Researcher: The target is the ubiquitin-like protein NEDD8: MLIKVKTLTGKEIEIDIEPTDKVDRIKERVEEKEGIPPQQQRLIFSGKQMNDDKTAADYKVQGGSVLHLVLALRGGDSILTPCV

The starting design is a 68-residue minibinder: SPLEMMMRLIRMQARFMAEIRRMAGGESEDLRDLQRETVREVEEIARERGSERLRELAEEVKRINGLN

Predicted starting complex, target first:
């Protein structure tokens, strides 16, 4: 199913996932597109921060859902400058 | 300057977080805890760099996000 990930700059990234995919897999797909390491990603859906060990289905993510990406400020250099 | 760019990005994220919390109805403890963690991260960076500007930014982020 296709979902969108919205960043602080208003950019929306479209990724294809399965309901059984864990959140850490979703973060890997975001890394492929944005270059942000998963440990620096915080994904939010329906007012909840998503845990890596849970699945998209556990949070009731569906096709067309919009996740919000918030960055951890500690860690790799890219976290302090999310724009290239 | 690199510091000014970093401060702008931190402000943008603080406002982004405030908007996400508003869309969720303003009652999410998960989001409030995440906002508090963000403030702590800014405070740690400010302490590590000895930056008064970053310390003041942490107070600004608290204000933007309505934190105690």
């Amino acid at each position: 199913m296709l979902i969108k990930v919205k960043t602080l700059t208003g950019k929306e990234i479209e990724i294809d996932i399965e309901p059984t995919d864990k959140v850490d897999r979703i973060k890997e797909r975001v890394e492929e597109k944005e270059g942000i390491p998963p440990q620096q990603q915080r994904l939010i859906f329906s007012g909840k921060q998503m845990n890596d060990d849970k699945t998209a289905a556990d949070y009731k993510v569906q096709g067309g859902s919009v996740l919000h990406l918030v960055l951890a400020l500690r860690g790799g250099d890219s976290i302090l400058t999310p724009c290239v | 300057s690199p510091l000014e760019m970093m401060m702008r990005l931190i402000r943008m994220q603080a406002r982004f977080m405030a908007e996400i919390r508003r869309m969720a109805g303003g009652e999410s403890e998960d989001l409030r805890d995440l906002q508090r963690e963000t403030v702590r991260e800014v405070e740690e960076i400010a302490r590590e760099r000895g930056s008064e500007r970053l310390r003041e930014l942490a107070e600004e982020v608290k204000r933007i996000n309505g934190l105690n």

Where do they meet?

Modeller: Two binder helices cover the target's sheet around Ile44, His68 and Val70, its Leu8 loop, and its tail around Leu73 and Arg74. All structures and binding changes here are computed, not measured.

Researcher: How does the binder fare with p.Ile10Leu and p.Arg49Gln?

Modeller: Predicted affinity falls. In helix 1, Leu10 rests against target Leu73 as isoleucine does. In helix 2, Gln49 grazes target Ile79, whereas arginine has no lasting partner. These contacts don't explain the loss.

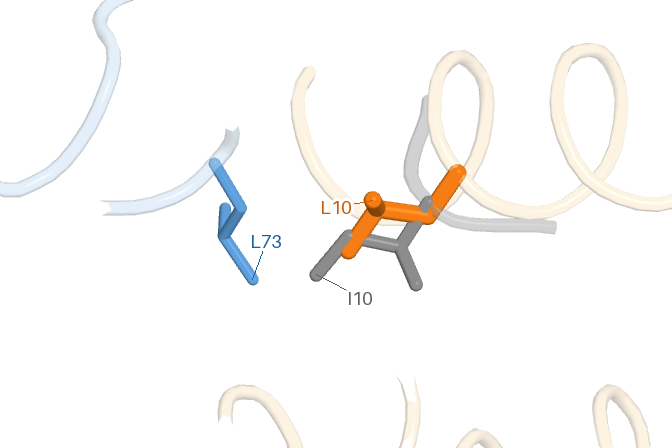
Binder change p.Ile10Leu beside target Leu73, with the old side chain gray, the new one orange and the target blue. Here and below, any dashes link polar atoms that lie close in one sampled model; the text goes by what most predictions agree on, which may be fewer bonds.

Researcher: What about p.Met17Tyr with p.Glu41His?

Modeller: The modelled interface deteriorates. Binder Tyr17 keeps methionine's contact with target Val70 and adds Ile44. In helix 2, His41 still lies against target Leu73 and Arg74, but lacks glutamate's salt bridge to Arg42 and hydrogen bond to the Leu73 backbone. Losing that negative charge may outweigh the added packing.

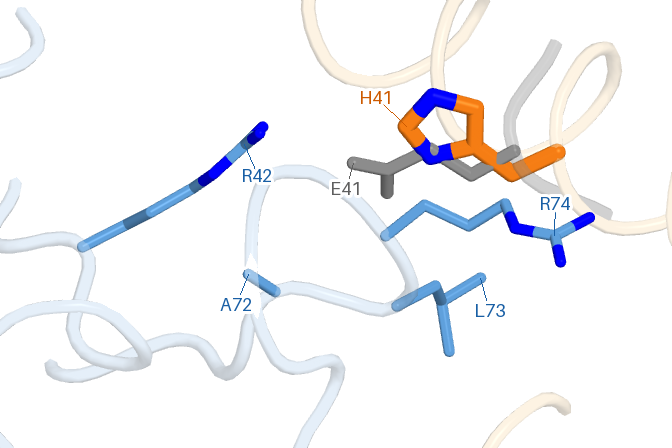
Binder change p.Glu41His near target Arg42, Leu73 and Arg74.

Researcher: And p.Leu9Phe, p.Met12Leu, p.Glu41Asp and p.Arg49Pro together?

Modeller: They are predicted to diminish binding. Binder Phe9 extends its contacts from target Pro82 to Leu8, Leu71 and Leu73, while binder Leu12 loses target Thr9. The binder's shorter Asp41 gives up its salt bridge and hydrogen bond, and both bridges to target Arg74 vanish. Proline may also distort helix 2, so several causes are plausible.

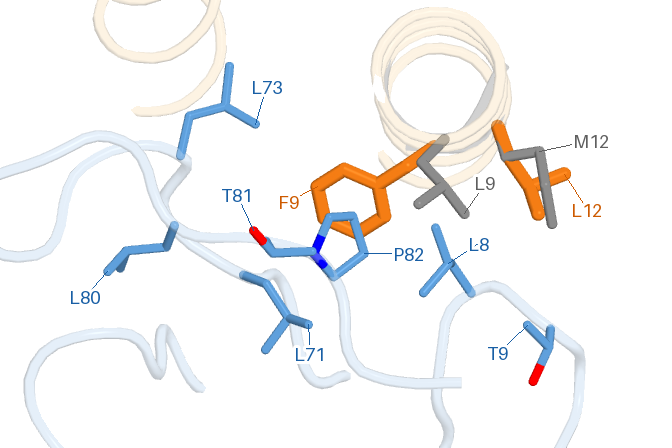
Binder changes p.Leu9Phe and p.Met12Leu near target Leu8, Thr9, Leu71, Leu73 and Pro82.

Researcher: What do p.Phe16Tyr and p.Ser28Thr do?

Modeller: Predicted affinity is about the same, so the starting design remains the current lead. Binder Tyr16 preserves the ring's contacts with target Thr7, Leu8, His68 and Val70, and adds hydrogen bonds to His68 and the Lys6 backbone. In the binder's loop, Thr28 loses serine's hydrogen bond to the target's Gly47 backbone. The effects may cancel.

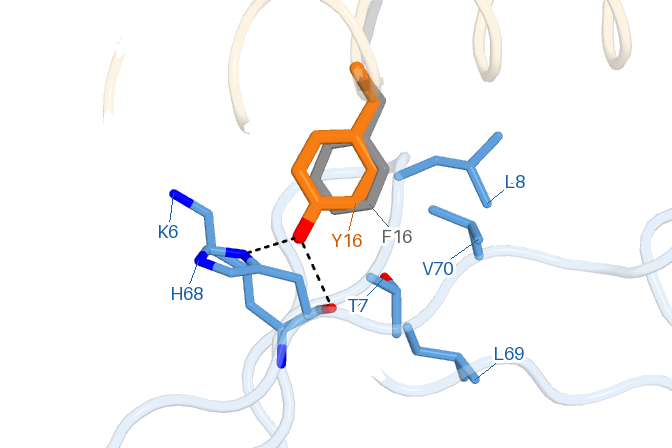
Binder change p.Phe16Tyr among target Lys6, Leu8, His68 and Val70.

Researcher: Suppose p.Phe16Tyr comes with p.Met6Leu instead.

Modeller: Predicted affinity rises, and this design becomes the current lead. Binder Tyr16 makes the same two hydrogen bonds, now with Ser28 intact, and position 6 shifts from target Leu80 to Thr81. A hydroxyl that finds polar partners without sacrificing ring packing is a plausible benefit, but neither change appears alone.

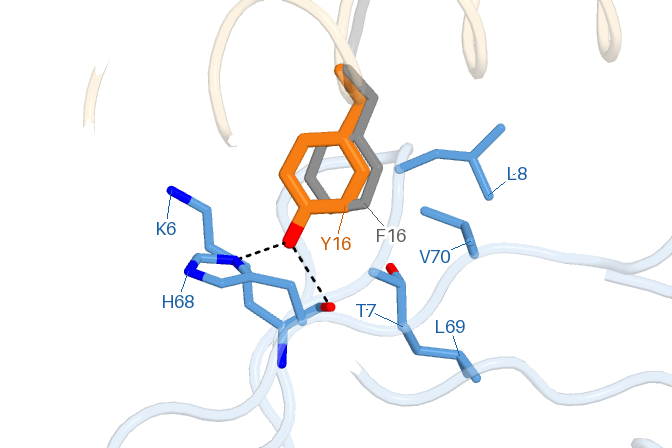
Binder change p.Phe16Tyr with target Lys6, Thr7, Leu8, His68 and Val70.

Researcher: What does adding p.Thr38Phe do?

Modeller: It is predicted to stabilize the complex, and it joins the current lead. Threonine at this helix 2 position only brushes target Arg42 and Leu73, whereas phenylalanine settles against Leu73. Binder Ile45 also gains that leucine and binder Met23 meets target His68, although binder Met17 loses its contacts. The larger nonpolar side chain probably buries the target's leucine more fully.

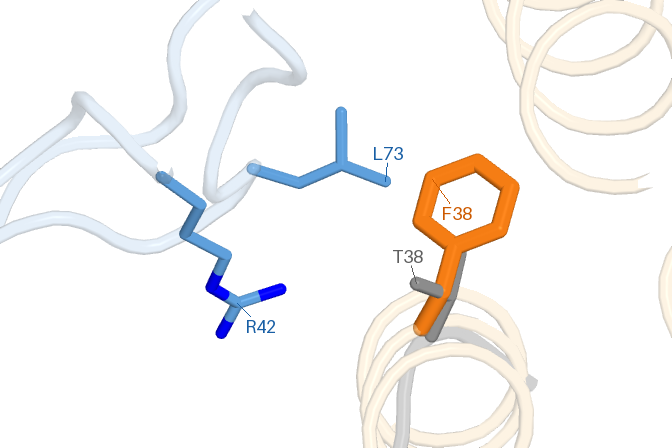
Binder change p.Thr38Phe beside target Arg42 and Leu73.

Researcher: How about p.Ser28Ile, p.Glu41Asp, p.Glu44Gln and p.Arg49Ile?

Modeller: Predicted affinity decreases. Binder Ile28 touches target Gly47 without a hydrogen bond, binder Asp41 loses its polar links to target Arg42 and Leu73, and binder Gln44 meets target Arg74 without a salt bridge. Position 49 stays out of steady contact. Simple packing seems a poor substitute for those polar interactions.

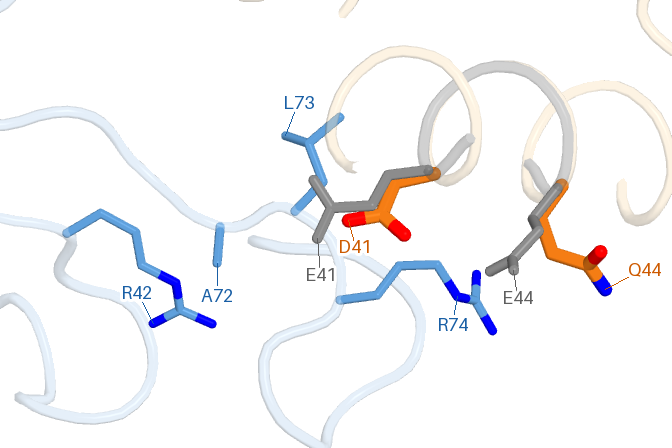
Binder changes p.Glu41Asp and p.Glu44Gln near target Arg42, Leu73 and Arg74.

Researcher: What follows from p.Leu9Ala, p.Asp30Asn, p.Phe38Leu and p.Ile45Ala?

Modeller: The modelled interface deteriorates sharply. Binder Ala9 loses leucine's contacts with target Leu8, Pro82 and Val84, while binder Ala45 trades target Leu73, Arg74 and Ile79 for Leu80. Both salt bridges to target Arg74 also disappear. Binder Leu38 still reaches target Leu73, and position 30 stays marginal. The small alanines may leave hydrophobic surface uncovered, though their effect isn't isolated.

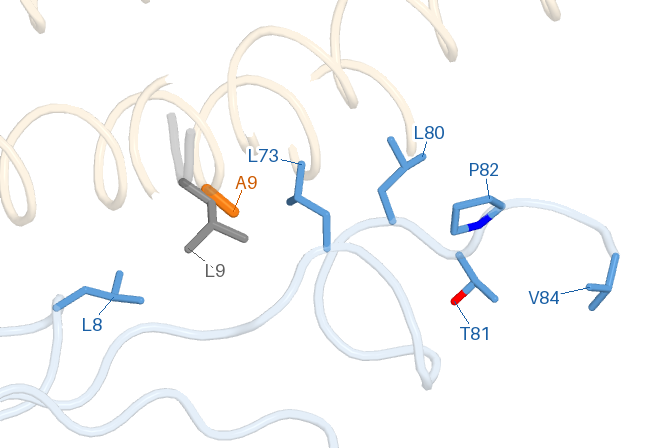
Binder change p.Leu9Ala near target Leu8, Pro82 and Val84.

Researcher: And from p.Asp30Tyr with p.Glu44Tyr?

Modeller: That pair is predicted to destabilize the complex. Binder Tyr30 leans on target Lys48, which aspartate only skims. Binder Tyr44 lies against target Arg74 but cannot pair with its charge, and binder Glu48 loses its bridge too. The arginine appears to prefer acidic partners.

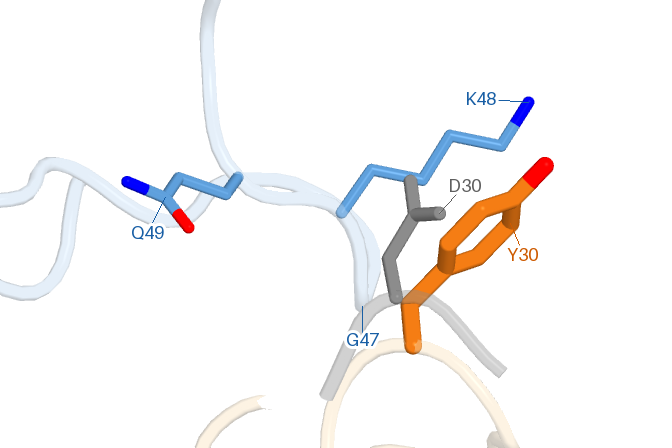
Binder change p.Asp30Tyr beside target Gly47, Lys48 and Gln49.

Researcher: What about p.Leu9Ile alone?

Modeller: Predicted affinity holds roughly steady, and the current lead keeps leucine. Leucine sits against target Leu8, Pro82 and Val84, whereas isoleucine only grazes Leu8, Leu80 and Pro82. Close packing here may be dispensable, at least with a similarly sized hydrophobic residue.

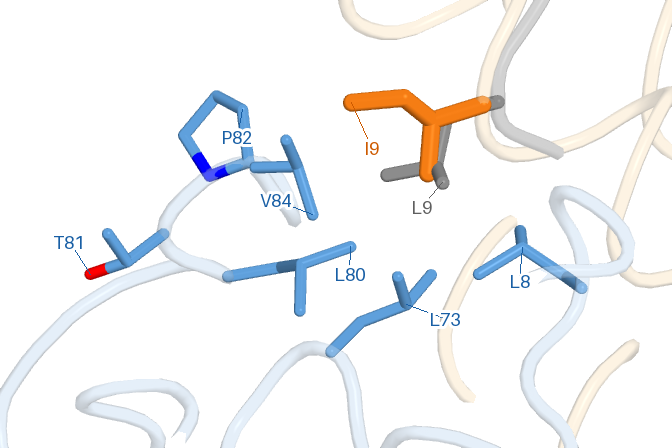
Binder change p.Leu9Ile near target Leu8, Leu80, Pro82 and Val84.

Researcher: Consider p.Tyr16Val, p.Val42Met, p.Glu44Asp and p.Glu48Ser.

Modeller: This design is predicted to diminish binding. Binder Val16 retains only target Leu8, losing both hydrogen bonds. The binder's Asp44 and Ser48 no longer bridge to target Arg74, which suggests that reach matters as well as charge. Binder position 42 still just brushes target Leu73. Losses on either helix could be responsible.

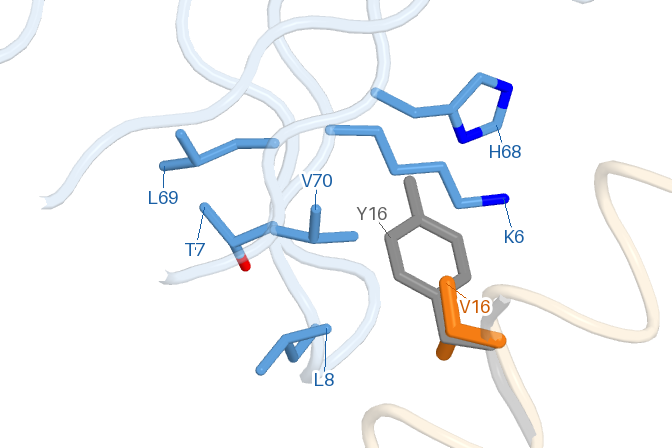
Binder change p.Tyr16Val among target Lys6, Leu8, His68 and Val70.

Researcher: What does p.Pro2Ser do?

Modeller: Predicted affinity is essentially unchanged, so proline stays. Neither residue, at the start of helix 1, holds a target contact. Binder Met23 slips off target His68 and binder Glu44 loses its bridge to target Arg74, so not every lost contact carries a visible cost.

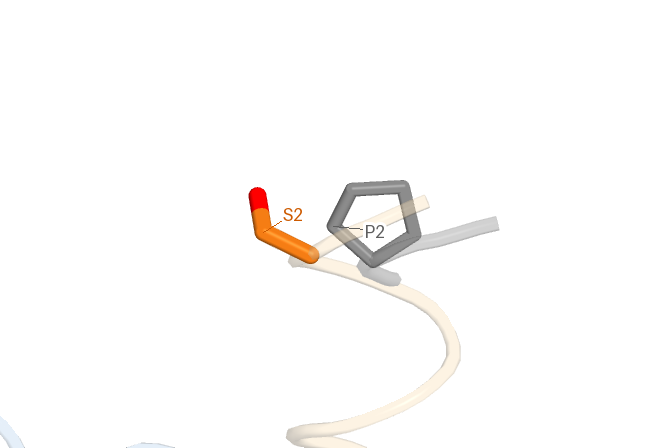
Binder change p.Pro2Ser, with no target residue near enough to draw.

Researcher: And p.Ser28Arg with p.Glu41Leu?

Modeller: Predicted affinity falls steeply. Binder Arg28 loses the hydrogen bond to target Gly47. Binder Leu41 hardly reaches target Leu73 and Arg74, giving up the Arg42 salt bridge and the Leu73 backbone hydrogen bond. Histidine, aspartate and leucine all forfeit these links, suggesting that glutamate's length and charge both matter, though each comes with other changes.

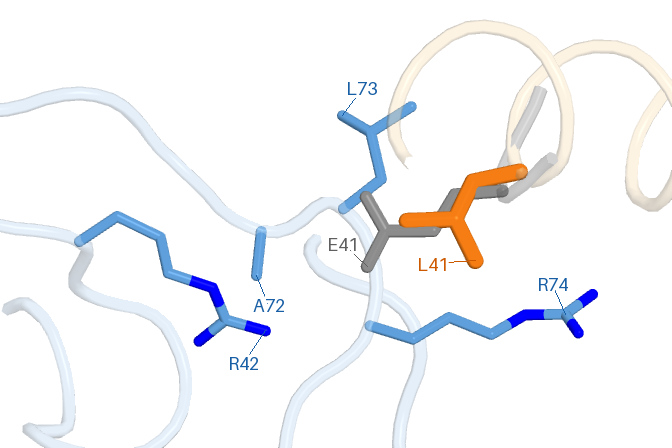
Binder change p.Glu41Leu near target Arg42, Leu73 and Arg74.

Researcher: How do p.Leu6Gln, p.Arg8Lys, p.Tyr16Met and p.Ile20Leu fare?

Modeller: They are predicted to destabilize the complex greatly. Binder Met16 keeps target Leu8 and Val70 but loses Lys6, Thr7 and His68. Binder Gln6 gains a hydrogen bond to the target's Leu80 backbone, position 8 stays unengaged, and position 20 still covers target Ile44 and His68. Losing tyrosine's ring and hydroxyl is the likeliest cause.

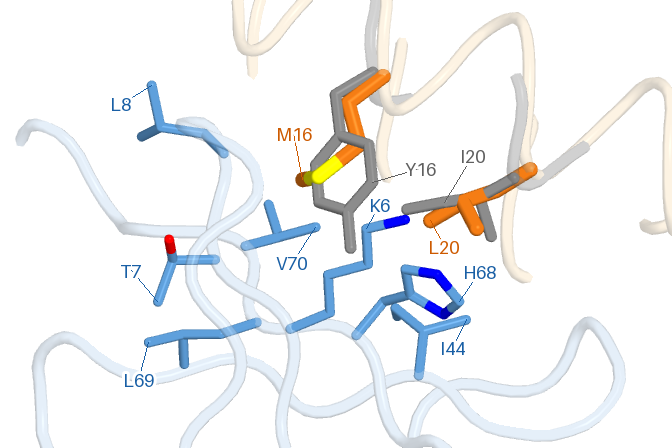
Binder changes p.Tyr16Met and p.Ile20Leu near target Lys6, Leu8, Ile44, His68 and Val70.

Researcher: What about p.Met5Arg, p.Arg21Tyr, p.Met23Glu and p.Asp33Glu?

Modeller: The modelled interface improves, and all four enter the current lead. Binder Glu23 replaces methionine's packing against target His68 with a hydrogen bond, and binder Glu19, one helical turn away, gains a salt bridge to target Lys6. Positions 5, 21 and 33 have no lasting target contact before or after. Acidic side chains may suit this polar edge, but no single change can take the credit.

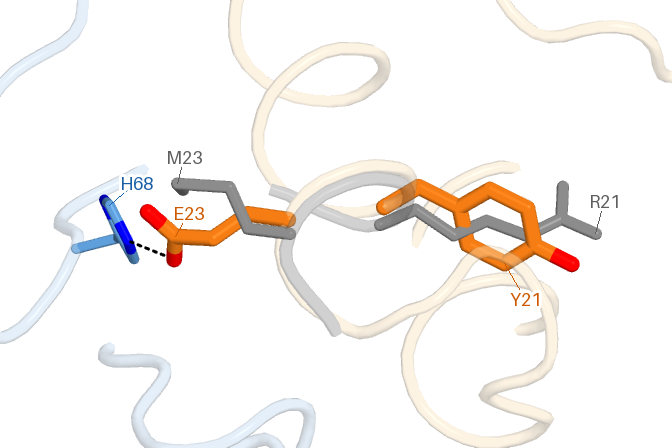
Binder changes p.Met23Glu and p.Arg21Tyr, shown with target His68.

Researcher: What happens with p.Ile10Phe and p.Val42Tyr?

Modeller: Predicted affinity decreases. Binder Phe10 keeps the contact with target Leu73, and position 42 now presses on it too. However, binder Phe38 moves from that leucine to target Val70, binder Ile45 loses target Arg74, and the bridge to target Lys6 breaks. Two extra rings may crowd an already covered spot.

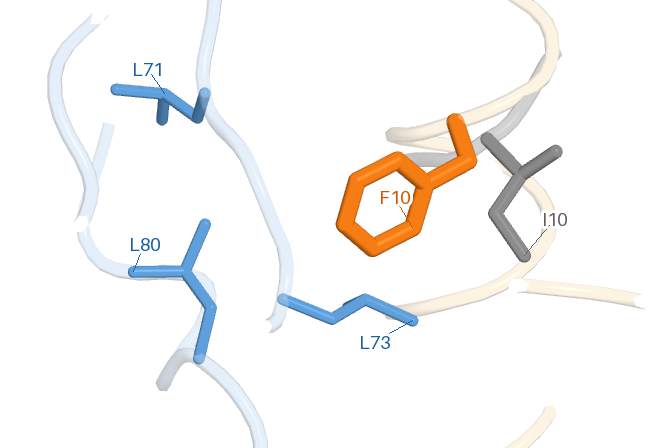
Binder change p.Ile10Phe near target Leu71, Leu73 and Leu80.

Researcher: And p.Met12Asn, p.Tyr16Asn, p.Glu19Ala and p.Glu44Asn?

Modeller: They are predicted to diminish binding severely. Binder Asn12 only skims target Leu8, which methionine covers, and that leucine is the sole contact left to binder Asn16. Positions 19 and 44 lose their bridges to target Lys6 and Arg74, respectively. Small polar residues probably suit the hydrophobic patch poorly, and the lost charges may add to the cost.

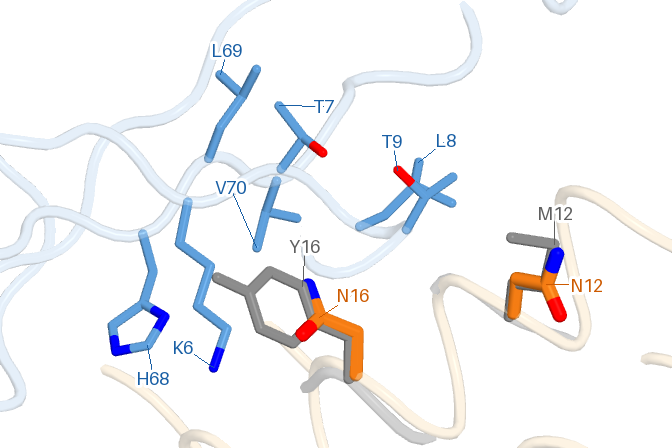
Binder changes p.Tyr16Asn and p.Met12Asn near target Lys6, Leu8, Thr9, His68 and Val70.

Researcher: Which design is best overall?

Modeller: The one carrying p.Met5Arg, p.Met6Leu, p.Phe16Tyr, p.Arg21Tyr, p.Met23Glu, p.Asp33Glu and p.Thr38Phe. Its predicted affinity is far above the starting design's, and its interface is modelled with confidence. Its sequence is: SPLERLMRLIRMQARYMAEIYREAGGESEDLRELQREFVREVEEIARERGSERLRELAEEVKRINGLN

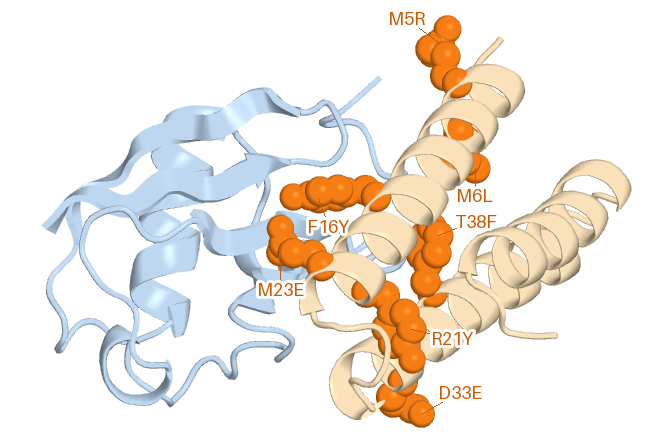
The whole final complex, with the target pale blue, the binder pale orange and side chains that differ from the start as orange spheres.

Researcher: So what does this target want from a binder?

Modeller: The predictions favor a hydrophobic centre with acidic edges. Binder Tyr16 covers target Leu8 and Val70 while hydrogen bonding to Lys6 and His68. The binder's nonpolar Ile20, Leu31 and Leu34 cover target Ile44, its Leu9 and Met12 meet target Leu8, and its Ile10, Phe38 and Ile45 surround target Leu73. Only the phenylalanine's benefit is shown in isolation.

Around that centre, binder glutamates 37 and 41 pair with target Arg42, 44 and 48 with target Arg74, 19 with target Lys6, and 23 with target His68. Binder Gln13 and Ser28 hydrogen bond to the target's backbone. Judging from combined changes, the predictions argue against removing the ring at 16, replacing serine at 28, shortening or neutralizing the glutamates at 41 and 44, trimming 9 and 45 to alanine, or adding rings at both 10 and 42.